The target is a DUF1963 domain-containing protein from Coriobacteriales.

Target sequence: MPMHYCVAVIRPKEGPLSLASILAPFCGDPDLAALGGAVPEFQEDEDANFDDEAQAKGYWYNPDAHWDWWEEGGRWEGLWGYDLAPIPLADLPDPETYEPTEAEERAIRLDYESLLAKIERHGESRERKRPKSFDDFRRTHIRFRECAEPYAYVDADGSWVEGGVPFWDYVRSLPKDDFTVDVVDCHC

Starting minibinder: RKLSDEETAKMLAEIVEDRLDDPNSTVSDEQVLAVLERKFPKFSNSSKAAAALERIIAALAARASQ

Modelled complex:
Amino acid sequence: MPMHYCVAVIRPKEGPLSLASILAPFCGDPDLAALGGAVPEFQEDEDANFDDEAQAKGYWYNPDAHWDWWEEGGRWEGLWGYDLAPIPLADLPDPETYEPTEAEERAIRLDYESLLAKIERHGESRERKRPKSFDDFRRTHIRFRECAEPYAYVDADGSWVEGGVPFWDYVRSLPKDDFTVDVVDCHC
Amino acid sequence: RKLSDEETAKMLAEIVEDRLDDPNSTVSDEQVLAVLERKFPKFSNSSKAAAALERIIAALAARASQ
Repeated sequence: MPMHYCVAVIRPKEGPLSLASILAPFCGDPDLAALGGAVPEFQEDEDANFDDEAQAKGYWYNPDAHWDWWEEGGRWEGLWGYDLAPIPLADLPDPETYEPTEAEERAIRLDYESLLAKIERHGESRERKRPKSFDDFRRTHIRFRECAEPYAYVDADGSWVEGGVPFWDYVRSLPKDDFTVDVVDCHC
Repeated sequence: RKLSDEETAKMLAEIVEDRLDDPNSTVSDEQVLAVLERKFPKFSNSSKAAAALERIIAALAARASQ
């Protein structure tokens, strides 16, 4: 099933590469991926056309593919304030010290009250569990909304990171003045 | 959902322009031309795709004149 997921792209402020170039190695299209530096592989397939380079029936594919389509922002426009322009790393929130605005505090409180009302009407479920306190709910809300992590990120060296060093730990390891982040909506 | 011809052309133009300015790139002009021939064998009638393809062709032509 095709899915959309959030990818953060970290790059030098004055680096020469576009988002297209940085993301190209992870494209499902082996031609685009190869132009981005990926190394496509050949899969033999008796039902496919004969390939002159491989001297066999089959097709080329990108083993490092992660997307078949992407756009800046998309479903995640507004995450960390992303407005389709690179966010300086220094302007990203810090989940350890983030202070919601007054409007955000009101929204968090309303969500809390809505959850409690739903629990009173329908009981608890796997997706709907009673929080220990408003403070615990608020901390979780900030972690999953205002300071949400992307599903994956491309690090400053151009590596796709999914399940490795957590995003916020990686961000903390970088000099904040030298990098930006773009928020990308990837489809696969 | 696949990339449209316009999206493919724009993405190709950005990649090619970056590669041509990068002394560490291993991608050759021949690879670029081969990809163009596979993706756009008759060049698209779309004005937006055509503009992106013209950027790629101009970049390659500038390199050939050096």

Every structure and binding effect here, however plausible, is computed rather than measured.

Problem: The binder's Ile15, in its first helix, rests against target Ala20, Ala24 and Leu35. What does I15R do?

Solution: Computed binding goes down sharply, and no reliable pose emerges. This design probably needs isoleucine to cover that nonpolar patch, so the starting sequence remains the parent.

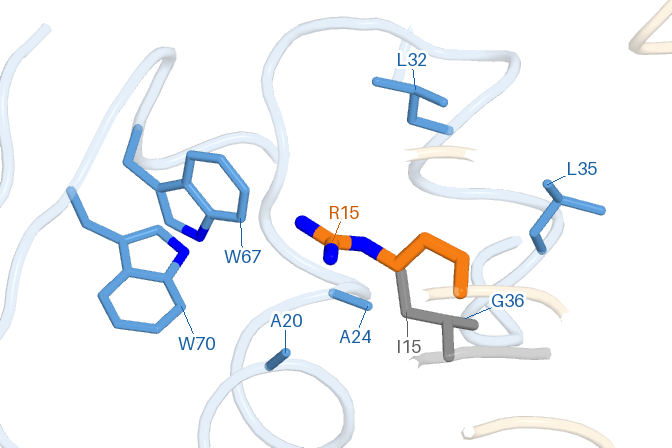
I15R near target Ala20, Ala24 and Leu35, with the old side chain gray, the new one orange and target residues blue. Here and below, any dashes link polar atoms that lie close in one sampled model; the description keeps to bonds found in a majority of the models.

Problem: Binder Glu7 grazes target Trp69, Ile15 covers the nonpolar patch, and Lys39 forms salt bridges with target Asp29 and Asp31. How do E7N, I15Q and K39R fare together?

Solution: They come out far behind in the prediction, with no dependable placement. Another polar residue at 15 is a suspect, though no edit is isolated.

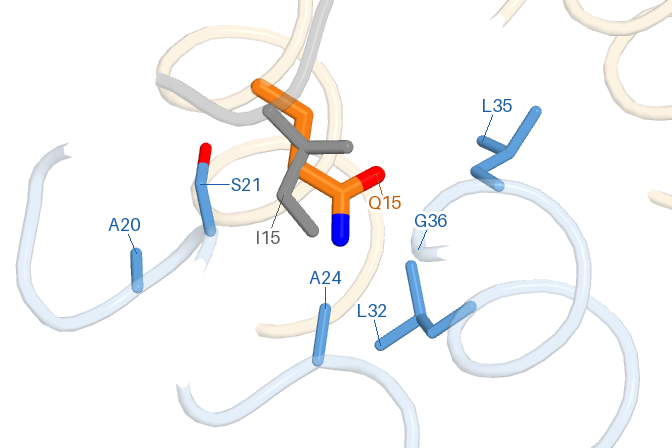
I15Q beside target Ala20, Ala24 and Leu35.

Problem: Binder Asp18 touches target Leu17 and hydrogen bonds to target Ser18 and Ser21. What about D18W?

Solution: Predicted binding is reduced, and the pose becomes uncertain. A bulky indole presumably cannot replace a small carboxylate that accepts hydrogen bonds from serine hydroxyls and backbone.

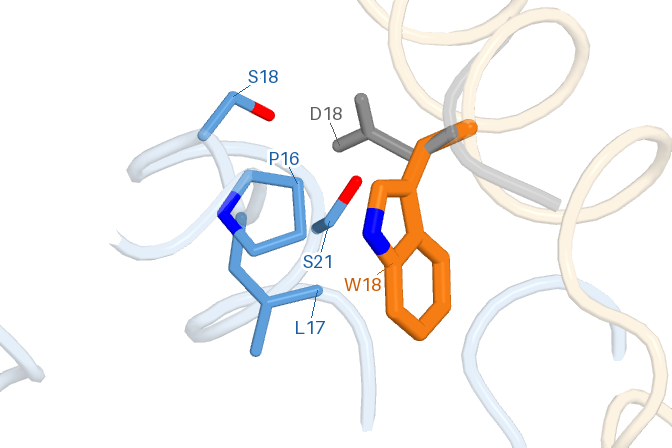
D18W beside target Leu17, Ser18 and Ser21.

Problem: Lys39, in the binder's second helix, pairs with target Asp29 and Asp31. What happens with K39S?

Solution: The edit is expected to hurt. Ser39 makes no lasting contact with the target, probably lacking both the reach and the charge for those aspartates.

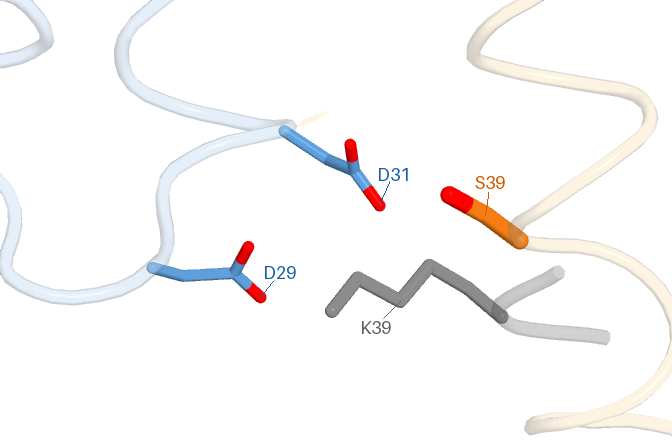
K39S with target Asp29 and Asp31.

Problem: Binder Arg1 lies against target Trp69, Asp18 bonds to the target's serines, and Val35 meets target Asp31 and Leu35. What follows from R1K, D18V and V35L?

Solution: This is expected to be a much weaker binder, and it cannot be placed with confidence. Valine cannot make Asp18's hydrogen bonds, but the other edits may share the blame.

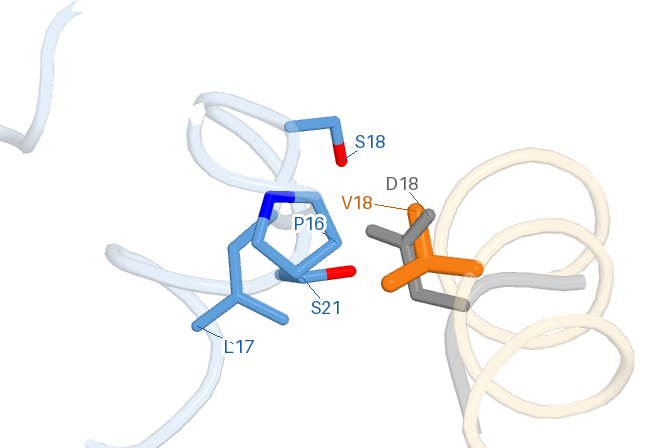
D18V beside target Leu17, Ser18 and Ser21.

Problem: Arg1 sits on the binder's opening loop, against target Trp69. Does R1P alone matter?

Solution: Predicted binding is essentially unchanged, and the parent stays. Pro1 leans on target His187 instead, suggesting that arginine is not essential here.

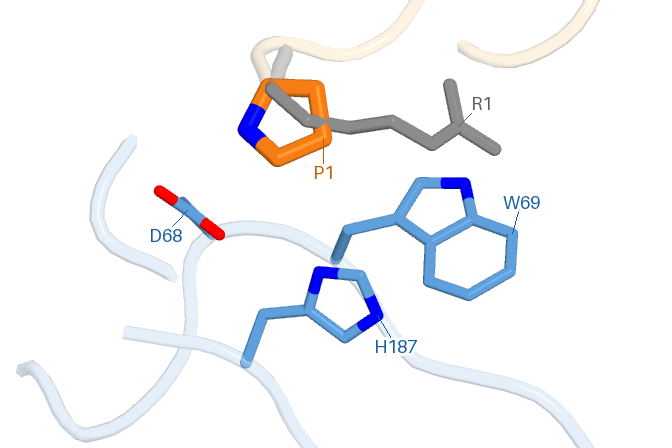
R1P near target Trp69 and His187.

Problem: Binder Leu12 touches target Leu32, Arg38 pairs with target Asp31, and Lys39 with both Asp29 and Asp31. What do L12M, R38K and K39Q do?

Solution: The prediction is about level, so none is kept. Met12 reaches target Leu32 and Leu35, Lys38 retains the salt bridge, and Gln39 hydrogen bonds to Asp31. Binder Met11, Ile15 and Val16 gain contacts with those leucines, while Val27 loses its own. The extra packing may offset Lys39's lost salt bridges.

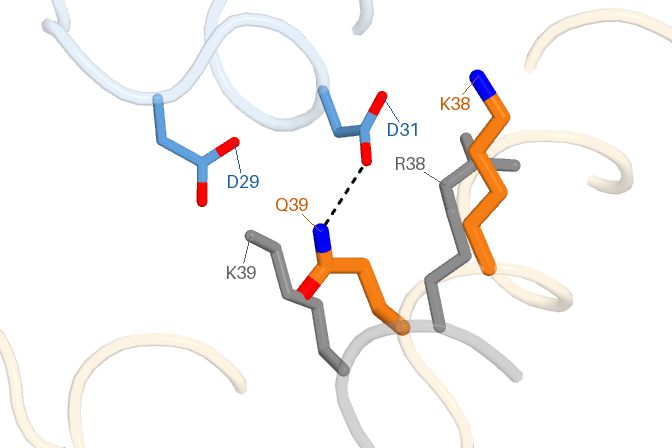
K39Q and R38K with target Asp29 and Asp31.

Problem: Binder Leu3 touches target Trp69, Met11 meets target Trp67 and Trp70, and Glu14 sits against target Ala20. How do L3M, M11F and E14D fare?

Solution: The trio comes out ahead in the prediction and becomes the parent. Met3 spans target Trp67 and Trp69, Phe11 nestles among target Ala20, Ala24, Leu32 and Trp67, and Asp14 stays on Ala20. An aromatic ring plausibly suits this nonpolar surface, although the credit cannot be divided.

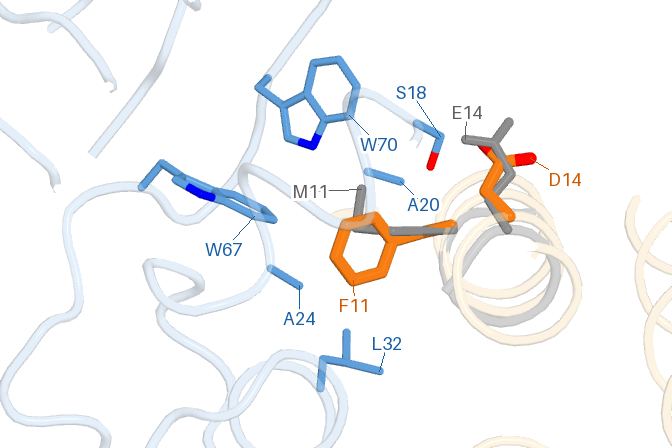
M11F and E14D among target Ala20, Ala24, Leu32 and Trp67.

Problem: Arg19, in the binder's first helix, has no persistent contact with the target. Does R19L make a difference?

Solution: Computed binding goes up, and the edit is carried forward. Leu19 also stays clear of the target, so contacts do not explain the gain. It may steady the binder's own fold.

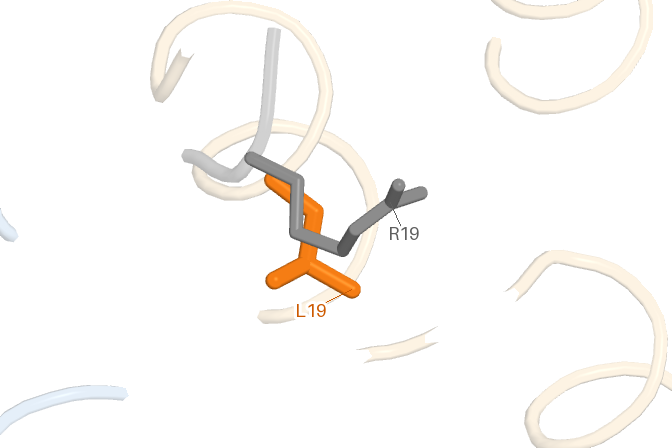
R19L, with no target residue close enough to draw.

Problem: Binder Arg1 touches target Trp69, Met3 spans target Trp67 and Trp69, and Val27 meets target Leu35. What comes of R1H, M3K and V27A?

Solution: Predicted binding is greatly reduced. The pose shifts: His1 only brushes target His4, Lys3 keeps Trp69 but not Trp67, and Ala27 still meets Leu35. Binder Phe11 leaves target Ala20 for Trp69, and Glu7 loses a hydrogen bond to Trp69. A charge beside the tryptophans may be disruptive, but it is not tested alone.

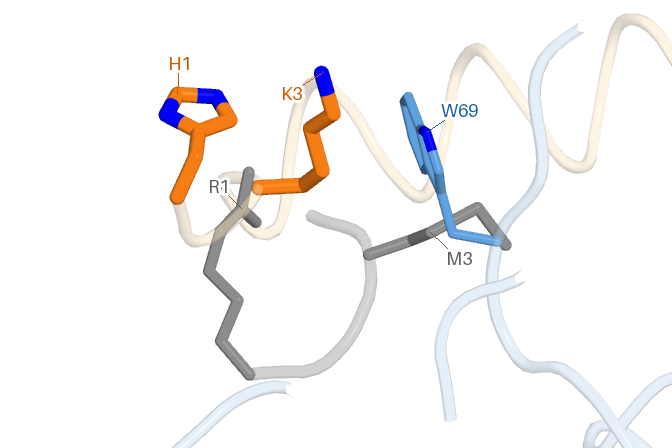
M3K and R1H near target Trp69, with the two designs superimposed.

Problem: Leu60, in the binder's third helix, makes no regular contact with the target. What is the effect of L60T?

Solution: It is expected to hurt badly. Thr60 is likewise off the interface, yet binder Ile15 loses touch with target Leu35. A smaller, polar residue that favors helices less may loosen the fold supporting the binding face.

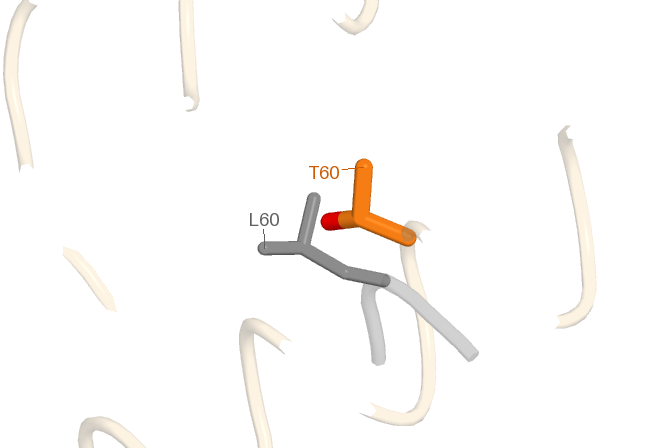
L60T, with no target residue in drawing range.

Problem: Binder Ile15 still rests on target Ala20, Ala24 and Leu35. What does I15R do in the current parent?

Solution: This time predicted binding is improved, and the variant becomes the parent. Arg15 lies along target Ser21 and Leu35, hydrogen bonding to the serine and to the leucine's backbone, while binder Asp18 settles against target Ser18. Why the reversal from the first round? Perhaps Phe11 now covers the alanines, freeing position 15 for polar contacts, or removing Arg19 makes a nearby positive charge easier to accommodate.

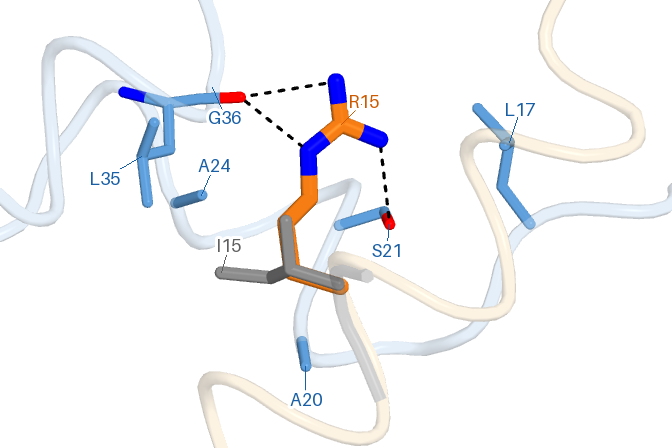
I15R among target Ala20, Ser21, Ala24 and Leu35.

Problem: Binder Lys39 still bridges target Asp29 and Asp31. How does K39Q fare by itself?

Solution: It falls far behind in the prediction. Gln39 hydrogen bonds to Asp31 and touches target Leu32, and binder Lys42 picks up Asp29, but binder Thr8, Asp14 and Asp18 each lose some packing. The charge at 39 likely helps position the binder. When this edit appeared earlier, its companions or the different parent may have masked the cost.

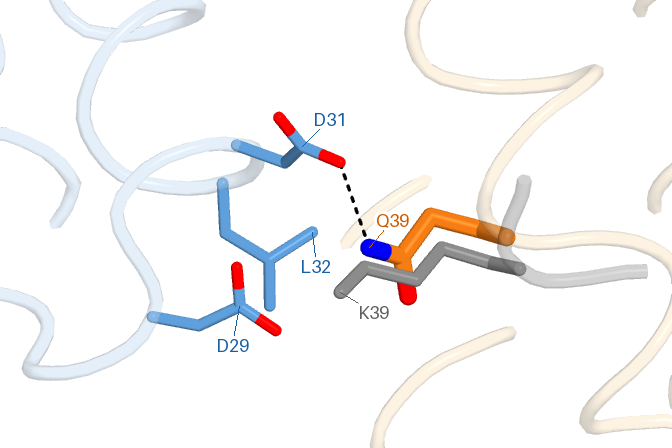
K39Q with target Asp29, Asp31 and Leu32.

Problem: Binder Glu7 hydrogen bonds to target Trp69, Asp14 touches target Ala20, and Arg15 bonds to target Ser21 and Leu35. What about E7S, D14N and R15N?

Solution: Computed binding drops steeply, leaving no trustworthy pose. The shorter side chains at 7 and 15 may fail to reach their partners, though the effects cannot be separated.

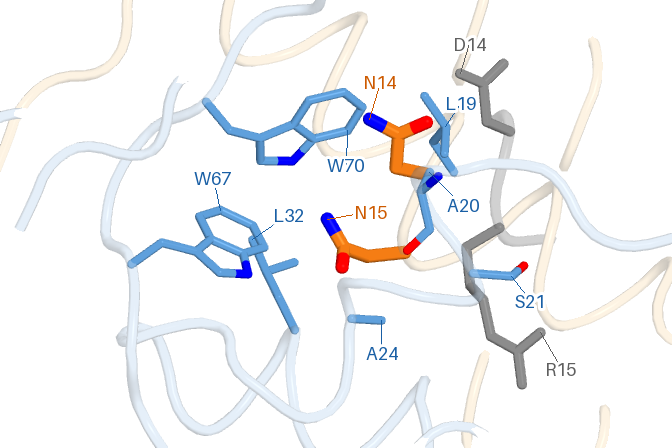
R15N and D14N near target Ala20, Ser21 and Ala24, with the variant laid onto the parent's pose.

Problem: Thr8, in the binder's first helix, touches target Leu32. What does T8F bring?

Solution: A much weaker binder is expected. Phe8 lands on target Asp29 and the pose moves, with binder Arg1, Met3 and Phe11 losing target Trp69, Trp67 and Ala20, respectively. New contacts from Phe11 and Arg15 apparently do not compensate. The ring is probably too large for threonine's place.

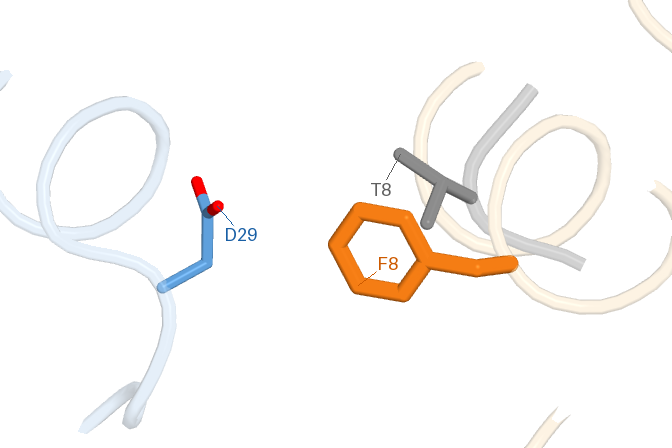
T8F beside target Asp29, with the two designs superimposed.

Problem: Ser65, near the binder's C-terminus, has no stable contact with the target. Does S65A change anything?

Solution: Computed binding holds about steady, and the parent is retained. Ala65 makes no lasting contact either, as fits a mild swap away from the interface.

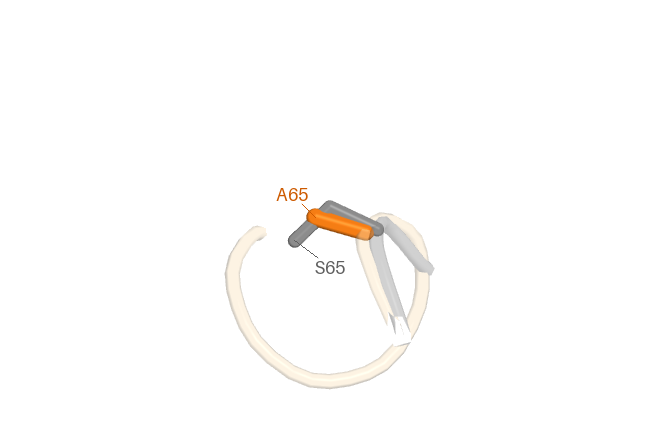
S65A, with no target residue near enough to show.

Problem: Binder Val35, in the second helix, sits against target Asp31 and Leu35. What does V35I do?

Solution: Predicted binding is reduced. Ile35 touches the same residues, so the contacts offer no clear explanation. Its extra carbon may crowd a snug fit.

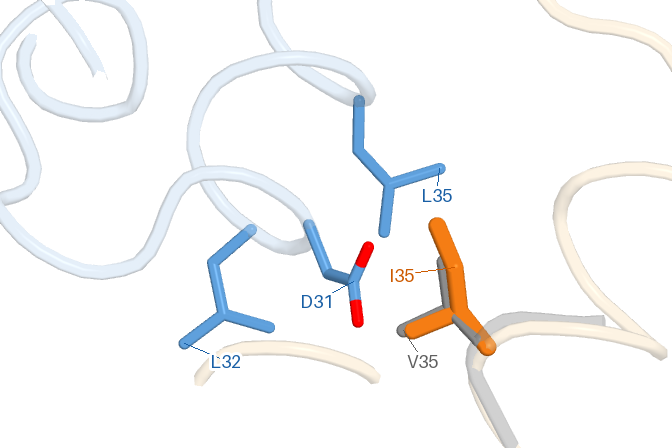
V35I with target Asp31, Leu32 and Leu35.

Problem: Binder Asp5 and Ala52 have no consistent target contacts, while Val32 skims target Leu35. How do D5P, V32I and A52E fare?

Solution: They come out behind in the prediction. Pro5 and Glu52 remain off the interface and Ile32 still only skims Leu35, but binder Thr8, Asp14 and Asp18 lose packing against the target. A subtle change in the fold could be responsible, with no single edit implicated.

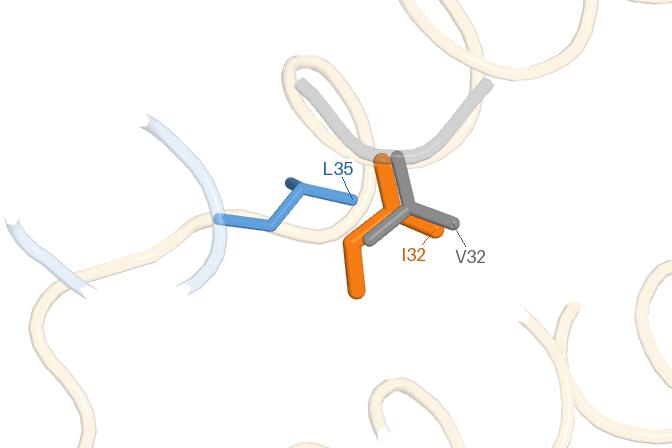
V32I near target Leu35.

The best design carries L3M, M11F, E14D, I15R and R19L. It is expected to be a much stronger binder than the start, and its modelled interface is confident.

Final sequence: RKMSDEETAKFLADRVEDLLDDPNSTVSDEQVLAVLERKFPKFSNSSKAAAALERIIAALAARASQ

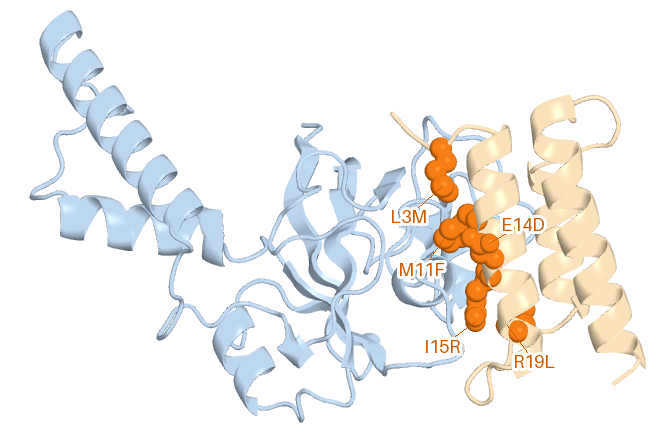
The final complex, with the target pale blue, the binder pale orange and side chains that differ from the start as orange spheres.

The predictions favor nonpolar cover for target Ala20, Ala24, Leu32, Leu35, Trp67 and Trp69. In the best design, this comes largely from an aromatic ring at binder position 11, methionine at 3 and leucine at 12, with compact side chains at 8, 27 and 35.

Around that surface, the predictions favor well-placed polar groups: aspartate at binder position 18 for target Ser18 and Ser21, and positive charges at 38 and 39 for target Asp31 and Asp29. Binder Glu7 adds a hydrogen bond to target Trp69. At position 15, isoleucine is preferred in the starting design, and arginine only after the other retained edits are in place.

They disfavor extra bulk at binder positions 8 and 35, nonpolar replacements for Asp18, and neutralizing Lys39 on its own. Away from the interface, they favor leucine at both 19 and 60, probably because the binder's own fold holds its contacts in position.